# Side chains at the interface of a three-helix minibinder

The surface covered by this binder ran from a lysine-rich helix on the target, across loops rich in methionine and proline, to a pair of strands. It combined exposed nonpolar side chains with charged groups and accessible backbone. The target was the protein annotated as "RNA signal recognition particle 4.5S RNA", and the binder had 67 residues. All structures and binding effects here were predicted by computation, not measured in a laboratory.

Target sequence: MAYVDGFVLPVPKKNLDAYKRMARKAGKVWMEHGALDFKECAGDDLNIPGMLSFPKAMKLKPGETVLFSWITYKSRAHRDKVNKKVMADPRLSEGPNAMPFDPKRMMYGGFKTLVDLNPTRTK

Starting binder: MKKISEKQYKKDMKELKELYEKQVKLGNEGQAFMLAFLLKILAQARGDKEKHKEFAKILKEYEEKLN

Co-folded model of the target and the binder:
């Protein structure tokens, strides 16, 4: 059963280009080690009056945006194997001198797929 | 993209390391791996070679232990 790592984090808009470059490099490393999909998405239509929203939940500051990202894997065991290889890969520790986001404000966790309705996708 | 101040770096490193140790104590291996990875990247970005080596070793030990 497919497995998903999910990320939600604030990123200063001025850092989006640096974030995109870092994410592209990281994503290639994840895909090379066997991840099935890697997506990085910037918030666009997030103002939902009367409801809890990503900006409110993340306590977004002026000049920040929300990043919503995920990585998919074949199973929980596959995700654990891929992540061990990625996190030991020296290419990710040789990146830029500064991180373009605050890791303390990042939400991260693993999710089991409950439903997968994708007729154009090979399982 | 600006480097963080030395004072802010020391605070961030301390707080993230405490969170890492808490996840290890709780047996939350996935969270512990991700925190160790972020700590390695933070140390690399700051040029803190000793902390970078410390967390790189931790990540390698996790890889070997769980294979």
């Amino acid at each position: 059963m497919a497995y998903v790592d999910g990320f939600v984090l604030p990123v200063p808009k001025k850092n989006l280009d640096a974030y995109k470059r870092m994410a592209r490099k990281a994503g290639k490393v994840w895909m090379e080690h066997g991840a099935l999909d890697f997506k990085e998405c910037a918030g666009d239509d997030l103002n939902i009056p009367g409801m809890l929203s990503f900006p409110k939940a993340m306590k977004l500051k002026p000049g920040e945006t929300v990043l919503f990202s995920w990585i998919t894997y074949k199973s929980r065991a596959h995700r654990d194997k891929v992540n061990k290889k990625v996190m030991a890969d020296p290419r990710l520790s040789e990146g830029p001198n500064a991180m373009p986001f605050d890791p303390k404000r990042m939400m991260y966790g693993g999710f089991k797929t409950l439903v997968d309705l994708n007729p154009t996708r090979t399982k | 993209m600006k480097k963080i101040s030395e004072k802010q770096y020391k605070k961030d490193m301390k707080e993230l390391k405490e969170l890492y140790e808490k996840q290890v104590k709780l047996g939350n291996e996935g969270q512990a791996f991700m925190l160790a990875f972020l700590l390695k990247i933070l140390a690399q970005a700051r040029g803190d070679k000793e902390k970078h080596k410390e967390f790189a070793k931790i990540l390698k030990e996790y890889e070997e232990k769980l294979n």

Each round mutated the parent sequence, meaning the best design up to that point, and was judged against it.

## The target's helix and the S93 loop

Once E63->I was made in round 1, the binder was predicted to grip about as tightly as the parent sequence, which was kept. The glutamate, on binder helix 3, had rested against target K84. The isoleucine could not be placed reliably, so its contacts offered no explanation.

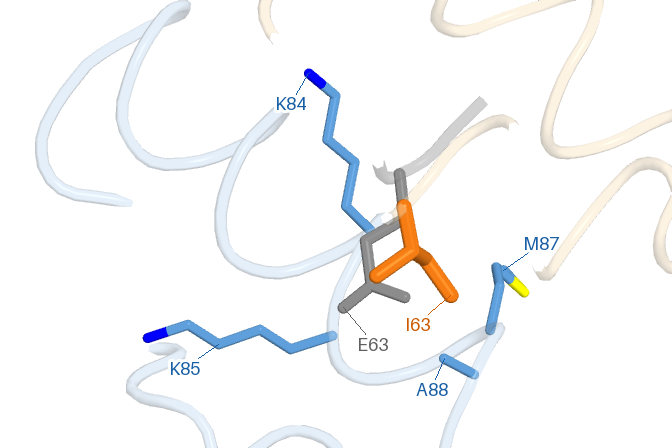
E63->I, with the old side chain gray, the new one orange, and target K84, K85, M87 and A88 blue. Each close-up shows one of several predicted models, with close polar atoms joined by dashes; the text goes by what most predictions agree on, which may be fewer bonds.

For Q44->A in round 2, binding was expected to be far stronger, and the variant became the parent sequence. Both side chains, on binder helix 2, lay against target S93, but binder H52 now gained a hydrogen bond to that serine's backbone. Removing the polar amide may have let the loop settle more comfortably.

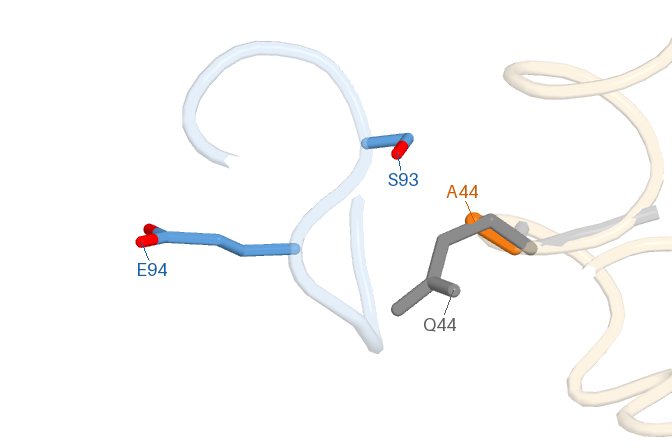
Q44->A beside target S93 and E94.

Round 3 evaluated L59->M, and the prediction was strongly unfavorable. On binder helix 3, leucine had touched target M87 and A88, whereas methionine reached only M87. Binder K40 and H52 also lost contacts with target S93. The branched leucine probably braced this region better than a flexible methionine could.

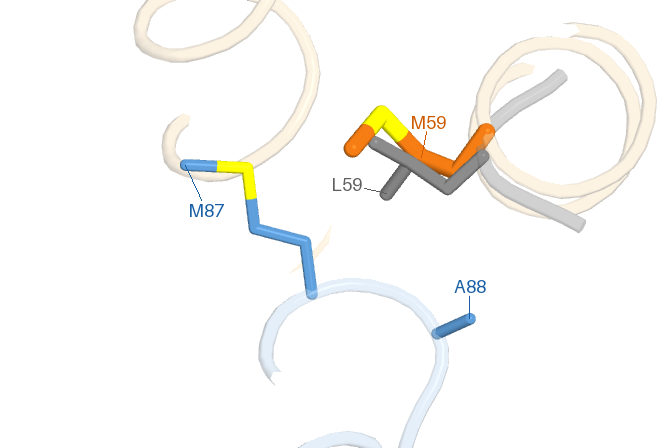
L59->M beside target M87 and A88.

When K40->M was introduced in round 4, the modelled complex was far weaker. The helix 2 lysine had hydrogen-bonded to the backbone of target M87 and leaned on target S93. Methionine only grazed M87, and binder A44, H52 and L59 lost contacts too. Its inability to donate that hydrogen bond was the likely cause.

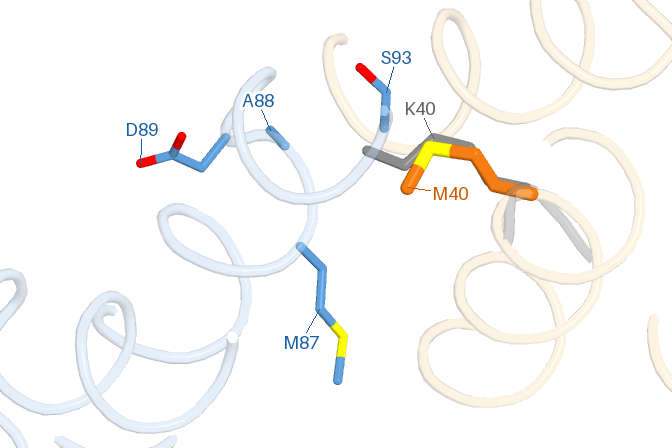
K40->M near target M87, A88, D89 and S93.

In the E63->Y variant of round 5, the predicted interaction was greatly weakened. Glutamate had lain along target K84, K85 and A88; tyrosine met K84 and M87 and hydrogen-bonded to the K84 backbone. Binder F33, F37 and L42 all lost contacts, suggesting that the bulky ring disturbed the seating of helix 2.

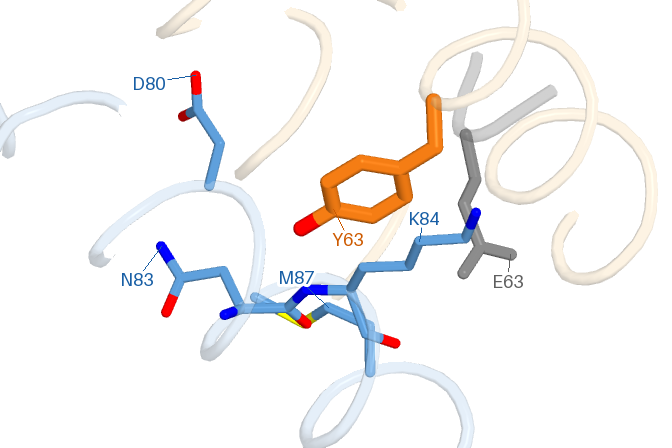
E63->Y near target D80, N83, K84 and M87, with the old binder superimposed on the new pose.

## Around target D80, K84 and K104

Once L19->R/G30->S was made in round 6, the binder was predicted to grip more tightly, and both mutations were carried forward. On helix 1, leucine had made no lasting contact, while arginine lay against target K104 and hydrogen-bonded to its backbone. On helix 2, glycine had only brushed target R79 and Y108, while serine supplied a hydroxyl that bonded to target R79 and D80. Neither mutation could be credited alone.

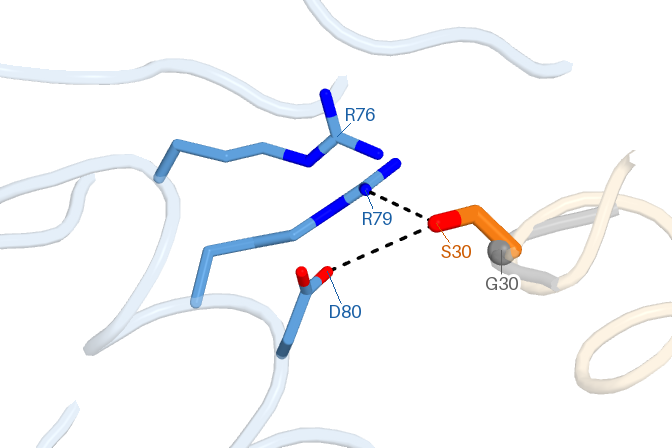
G30->S beside target R76, R79 and D80.

For F33->L in round 7, expected binding was stronger, and the leucine joined the parent sequence. This helix 2 position kept its contacts with target K84 and M87 and added N83. A smaller aliphatic side chain may have fitted the target helix better than a flat ring.

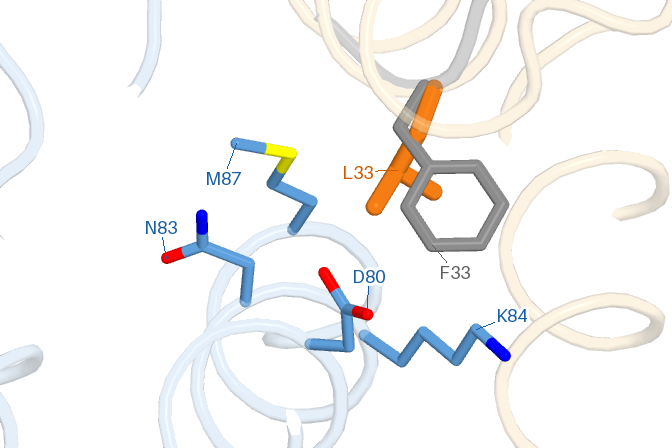
F33->L beside target D80, N83, K84 and M87.

Round 8 evaluated E15->W, and the computed effect was neutral, so it was not kept. Both side chains on helix 1 rested against target K104, but with tryptophan present, binder L16 and R19 lost touch with that lysine. The large ring seemed merely to displace its neighbours' contacts.

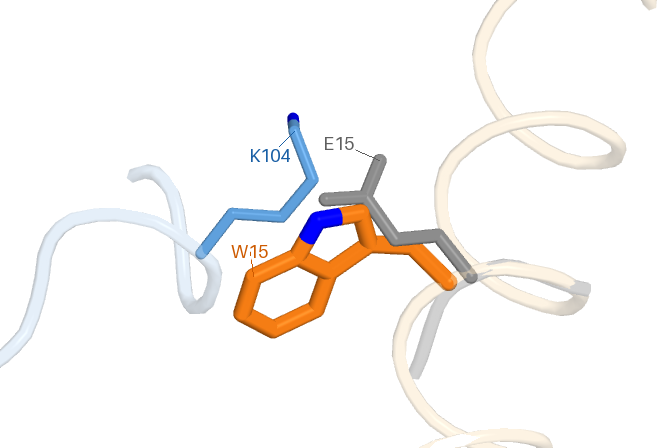
E15->W beside target K104.

When L66->E was introduced in round 9, the predicted strength of the complex was essentially unchanged, and leucine stayed. At the end of helix 3, it had touched target K81, K84 and K85. Glutamate gave up K85 but formed a salt bridge with K84, perhaps an even trade because water competes for exposed charges.

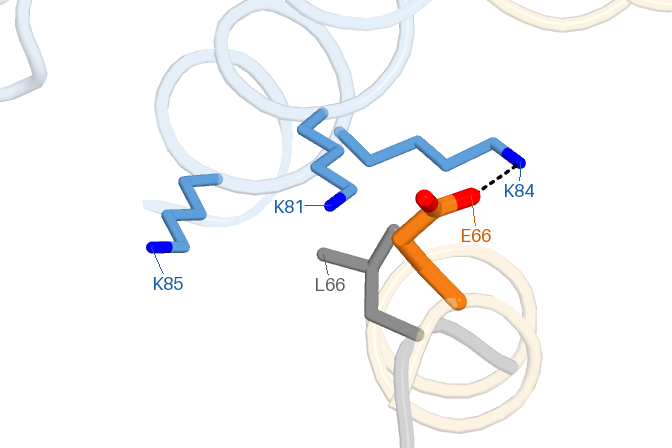
L66->E near target K81, K84 and K85.

In the Y62->K variant of round 10, the modelled interaction was preserved, leaving the parent sequence as it was. Either side chain on helix 3 only skimmed target K84. Binder E29 lost its salt bridge to that lysine, apparently at little cost.

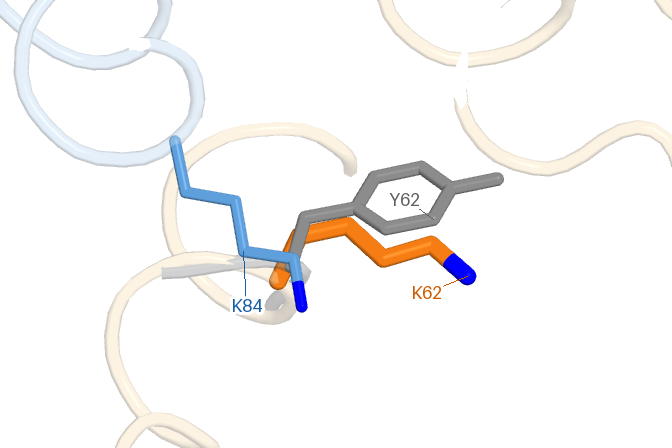
Y62->K near target K84.

## Along the binder's second helix

Round 11 evaluated F37->V, and the prediction was unfavorable. Phenylalanine had spanned target W30, M87 and L92, whereas valine reached only M87. Binder A45 and H52 also lost hydrogen bonds to the target backbone. Valine was probably too short to cover this hydrophobic patch.

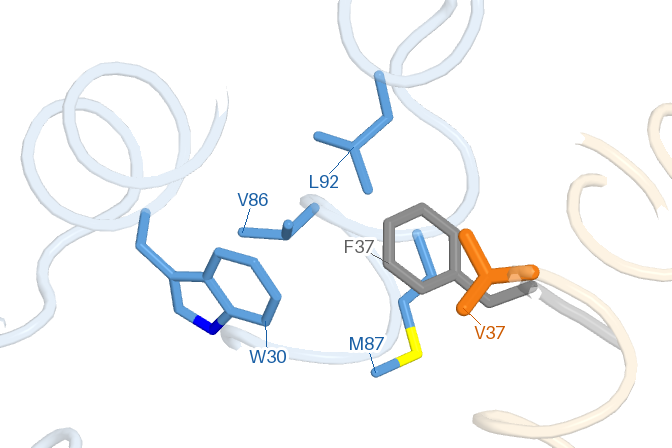
F37->V among target W30, V86, M87 and L92.

Once L42->V was made in round 12, the predicted grip was about as tight as before, and leucine was retained. Valine still reached target M99. Binder F37, K40 and A44 lost contacts, while A45 gained packing against target A98 and M99, which may have compensated.

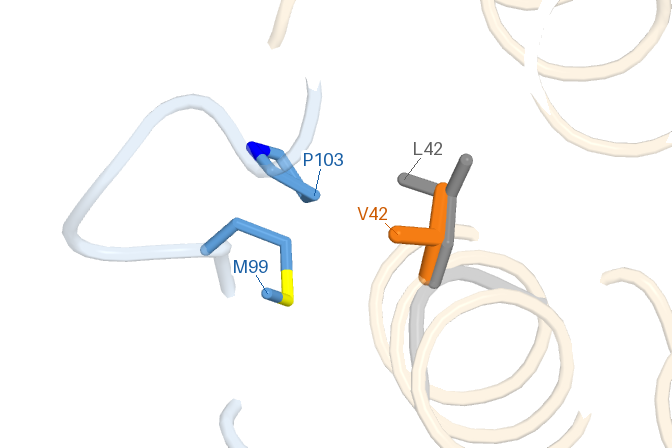
L42->V near target M99 and P103.

For M1->E/L33->Y in round 13, binding was expected to be weaker. The binder's N-terminal methionine had nestled among target N15, A18, A98, M99 and P100, a largely nonpolar site where glutamate found no stable hold. Tyrosine kept leucine's contacts with target N83, K84 and M87 and added a hydrogen bond to D80. The lost methionine packing, the return of a ring at position 33, or both could have been responsible.

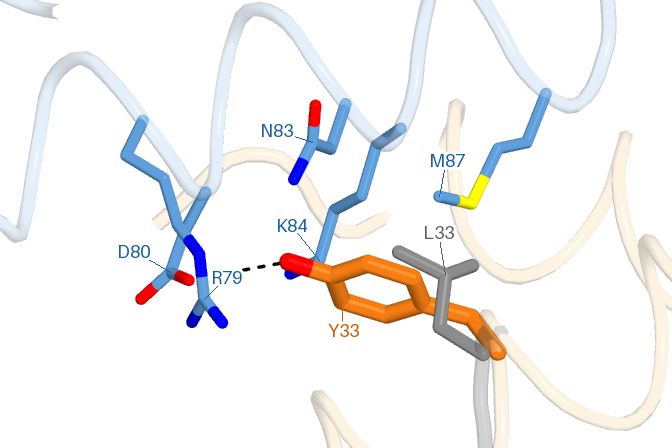
L33->Y beside target R79, D80, N83, K84 and M87.

Round 14 evaluated R46->K; the prediction was neutral, and arginine stayed. It had only grazed target P96 and N97, and lysine just brushed P96. Keeping the charge at so peripheral a position presumably changed little.

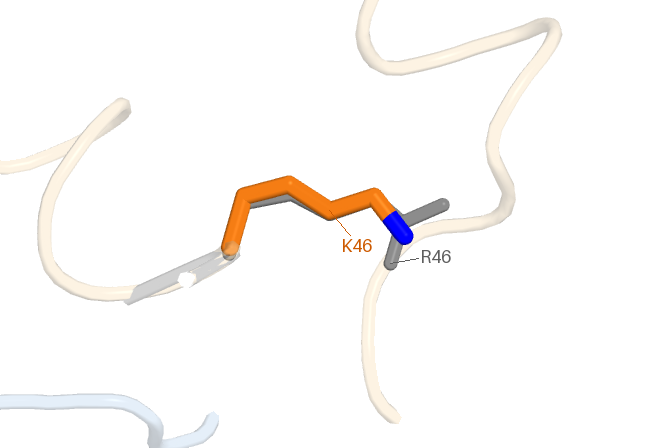
R46->K, with no target residue near enough to be drawn.

When K40->R/A44->S was introduced in round 15, the modelled complex was about as tight, and neither mutation was adopted. Arginine kept lysine's hydrogen bond to the backbone of target M87 and also bonded to that of L92. Serine exchanged alanine's packing against target S93 for hydrogen bonds to E94 and the G95 backbone. Hydrogen bonds lost by binder A45 and H52 may have offset these gains.

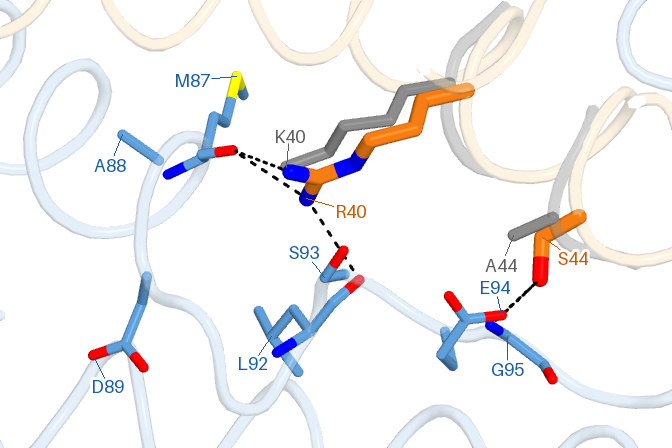
K40->R/A44->S near target M87, L92, S93, E94 and G95.

In the A44->L variant of round 16, the predicted interaction was preserved, and alanine remained. Leucine touched target S93, as alanine had, and also G95, while binder H52 lost its bond to the S93 backbone. Neither small size nor that bond therefore seemed enough to explain alanine's advantage over glutamine.

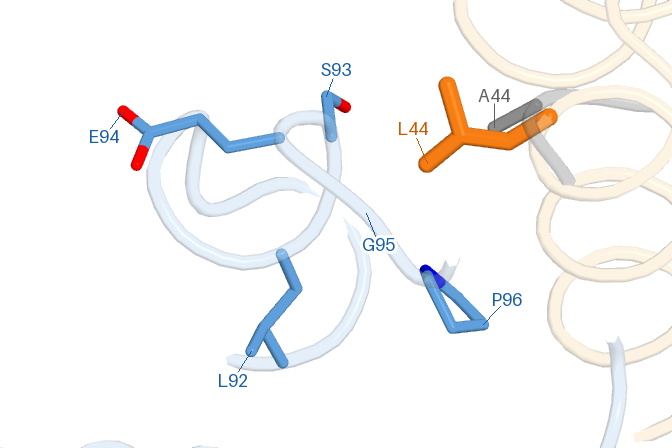
A44->L along target L92, S93, E94, G95 and P96.

## The target lysines on either flank

Once R19->K/L66->E was made in round 17, the binder was predicted to hold about as tightly as the parent sequence, which was kept. Neither new side chain made a persistent contact, so position 19 let go of target K104 and position 66 of target K81, K84 and K85. These flanking contacts appeared dispensable.

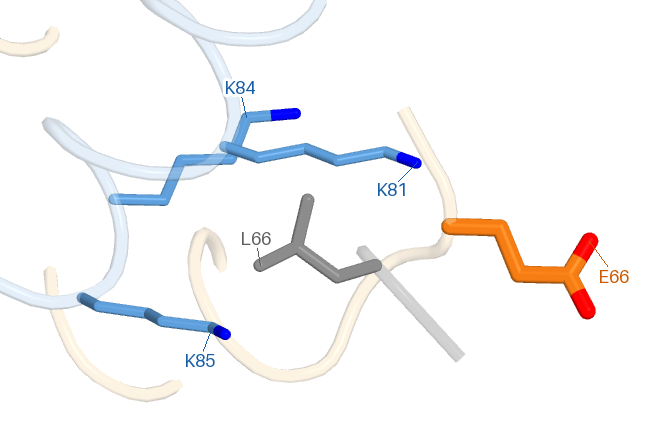
L66->E with target K81, K84 and K85.

For R19->K alone in round 18, expected binding was on par with the parent sequence, and arginine stayed. Lysine again lost the packing and backbone hydrogen bond at target K104, while binder S30 gained a bond to target D80. This hinted that serine had mattered more in round 6, although a benefit from positive charge at position 19 remained possible.

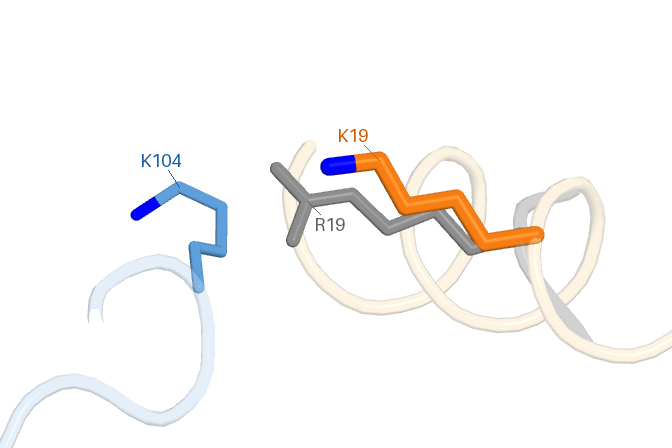
R19->K near target K104.

Round 19 evaluated E15->D/Y62->F; the computed effect was neutral, and neither mutation was kept. Aspartate on helix 1 preserved glutamate's charge and its contact with target K104. Phenylalanine on helix 3, like tyrosine, scarcely reached target K84, so the hydroxyl seemed unnecessary.

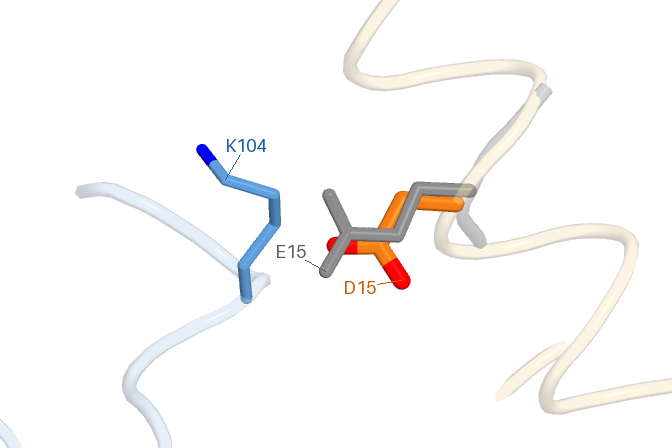
E15->D beside target K104.

## The whole interface

The best design was the parent sequence established in round 7. It carried L19->R/G30->S/F33->L/Q44->A and was predicted to bind far more strongly than the start, with a confidently modelled interface.

Final binder: MKKISEKQYKKDMKELKERYEKQVKLGNESQALMLAFLLKILAAARGDKEKHKEFAKILKEYEEKLN

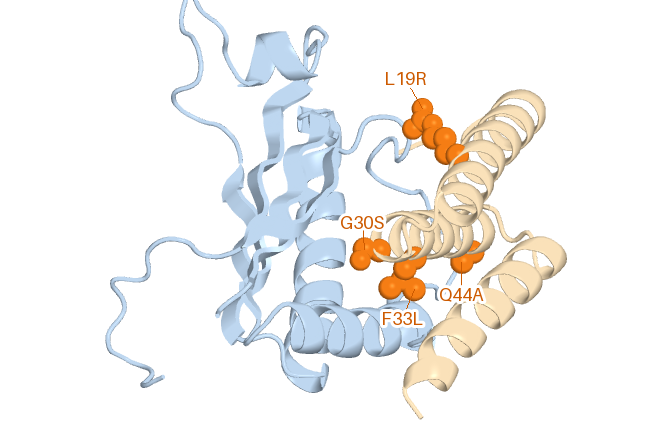
The final complex, with the target pale blue, the binder pale orange, and side chains that differ from the start as orange spheres.

The predictions favored a hydrophobic face on binder helix 2, with a large ring at position 37 reaching target W30, M87 and L92, and leucine rather than phenylalanine at 33. Binder M34, L38 and I41 extended that face, although they were never varied. Around it, the favored binder residues were a long, positively charged hydrogen-bond donor at 40, leucine at 59 and alanine at 44, where leucine served about as well. Serine at 30 and arginine at 19 were favored as a pair, while positions 15, 42, 46, 62 and 66 tolerated the substitutions tried.

The predictions weighed most heavily against glutamine at 44, methionine at 40 or 59, and tyrosine at 63, and also against valine at 37 and the M1->E/L33->Y combination. Overall, they favored preserving the fit around target M87 and the S93 loop over adding bulk or charge at the edges.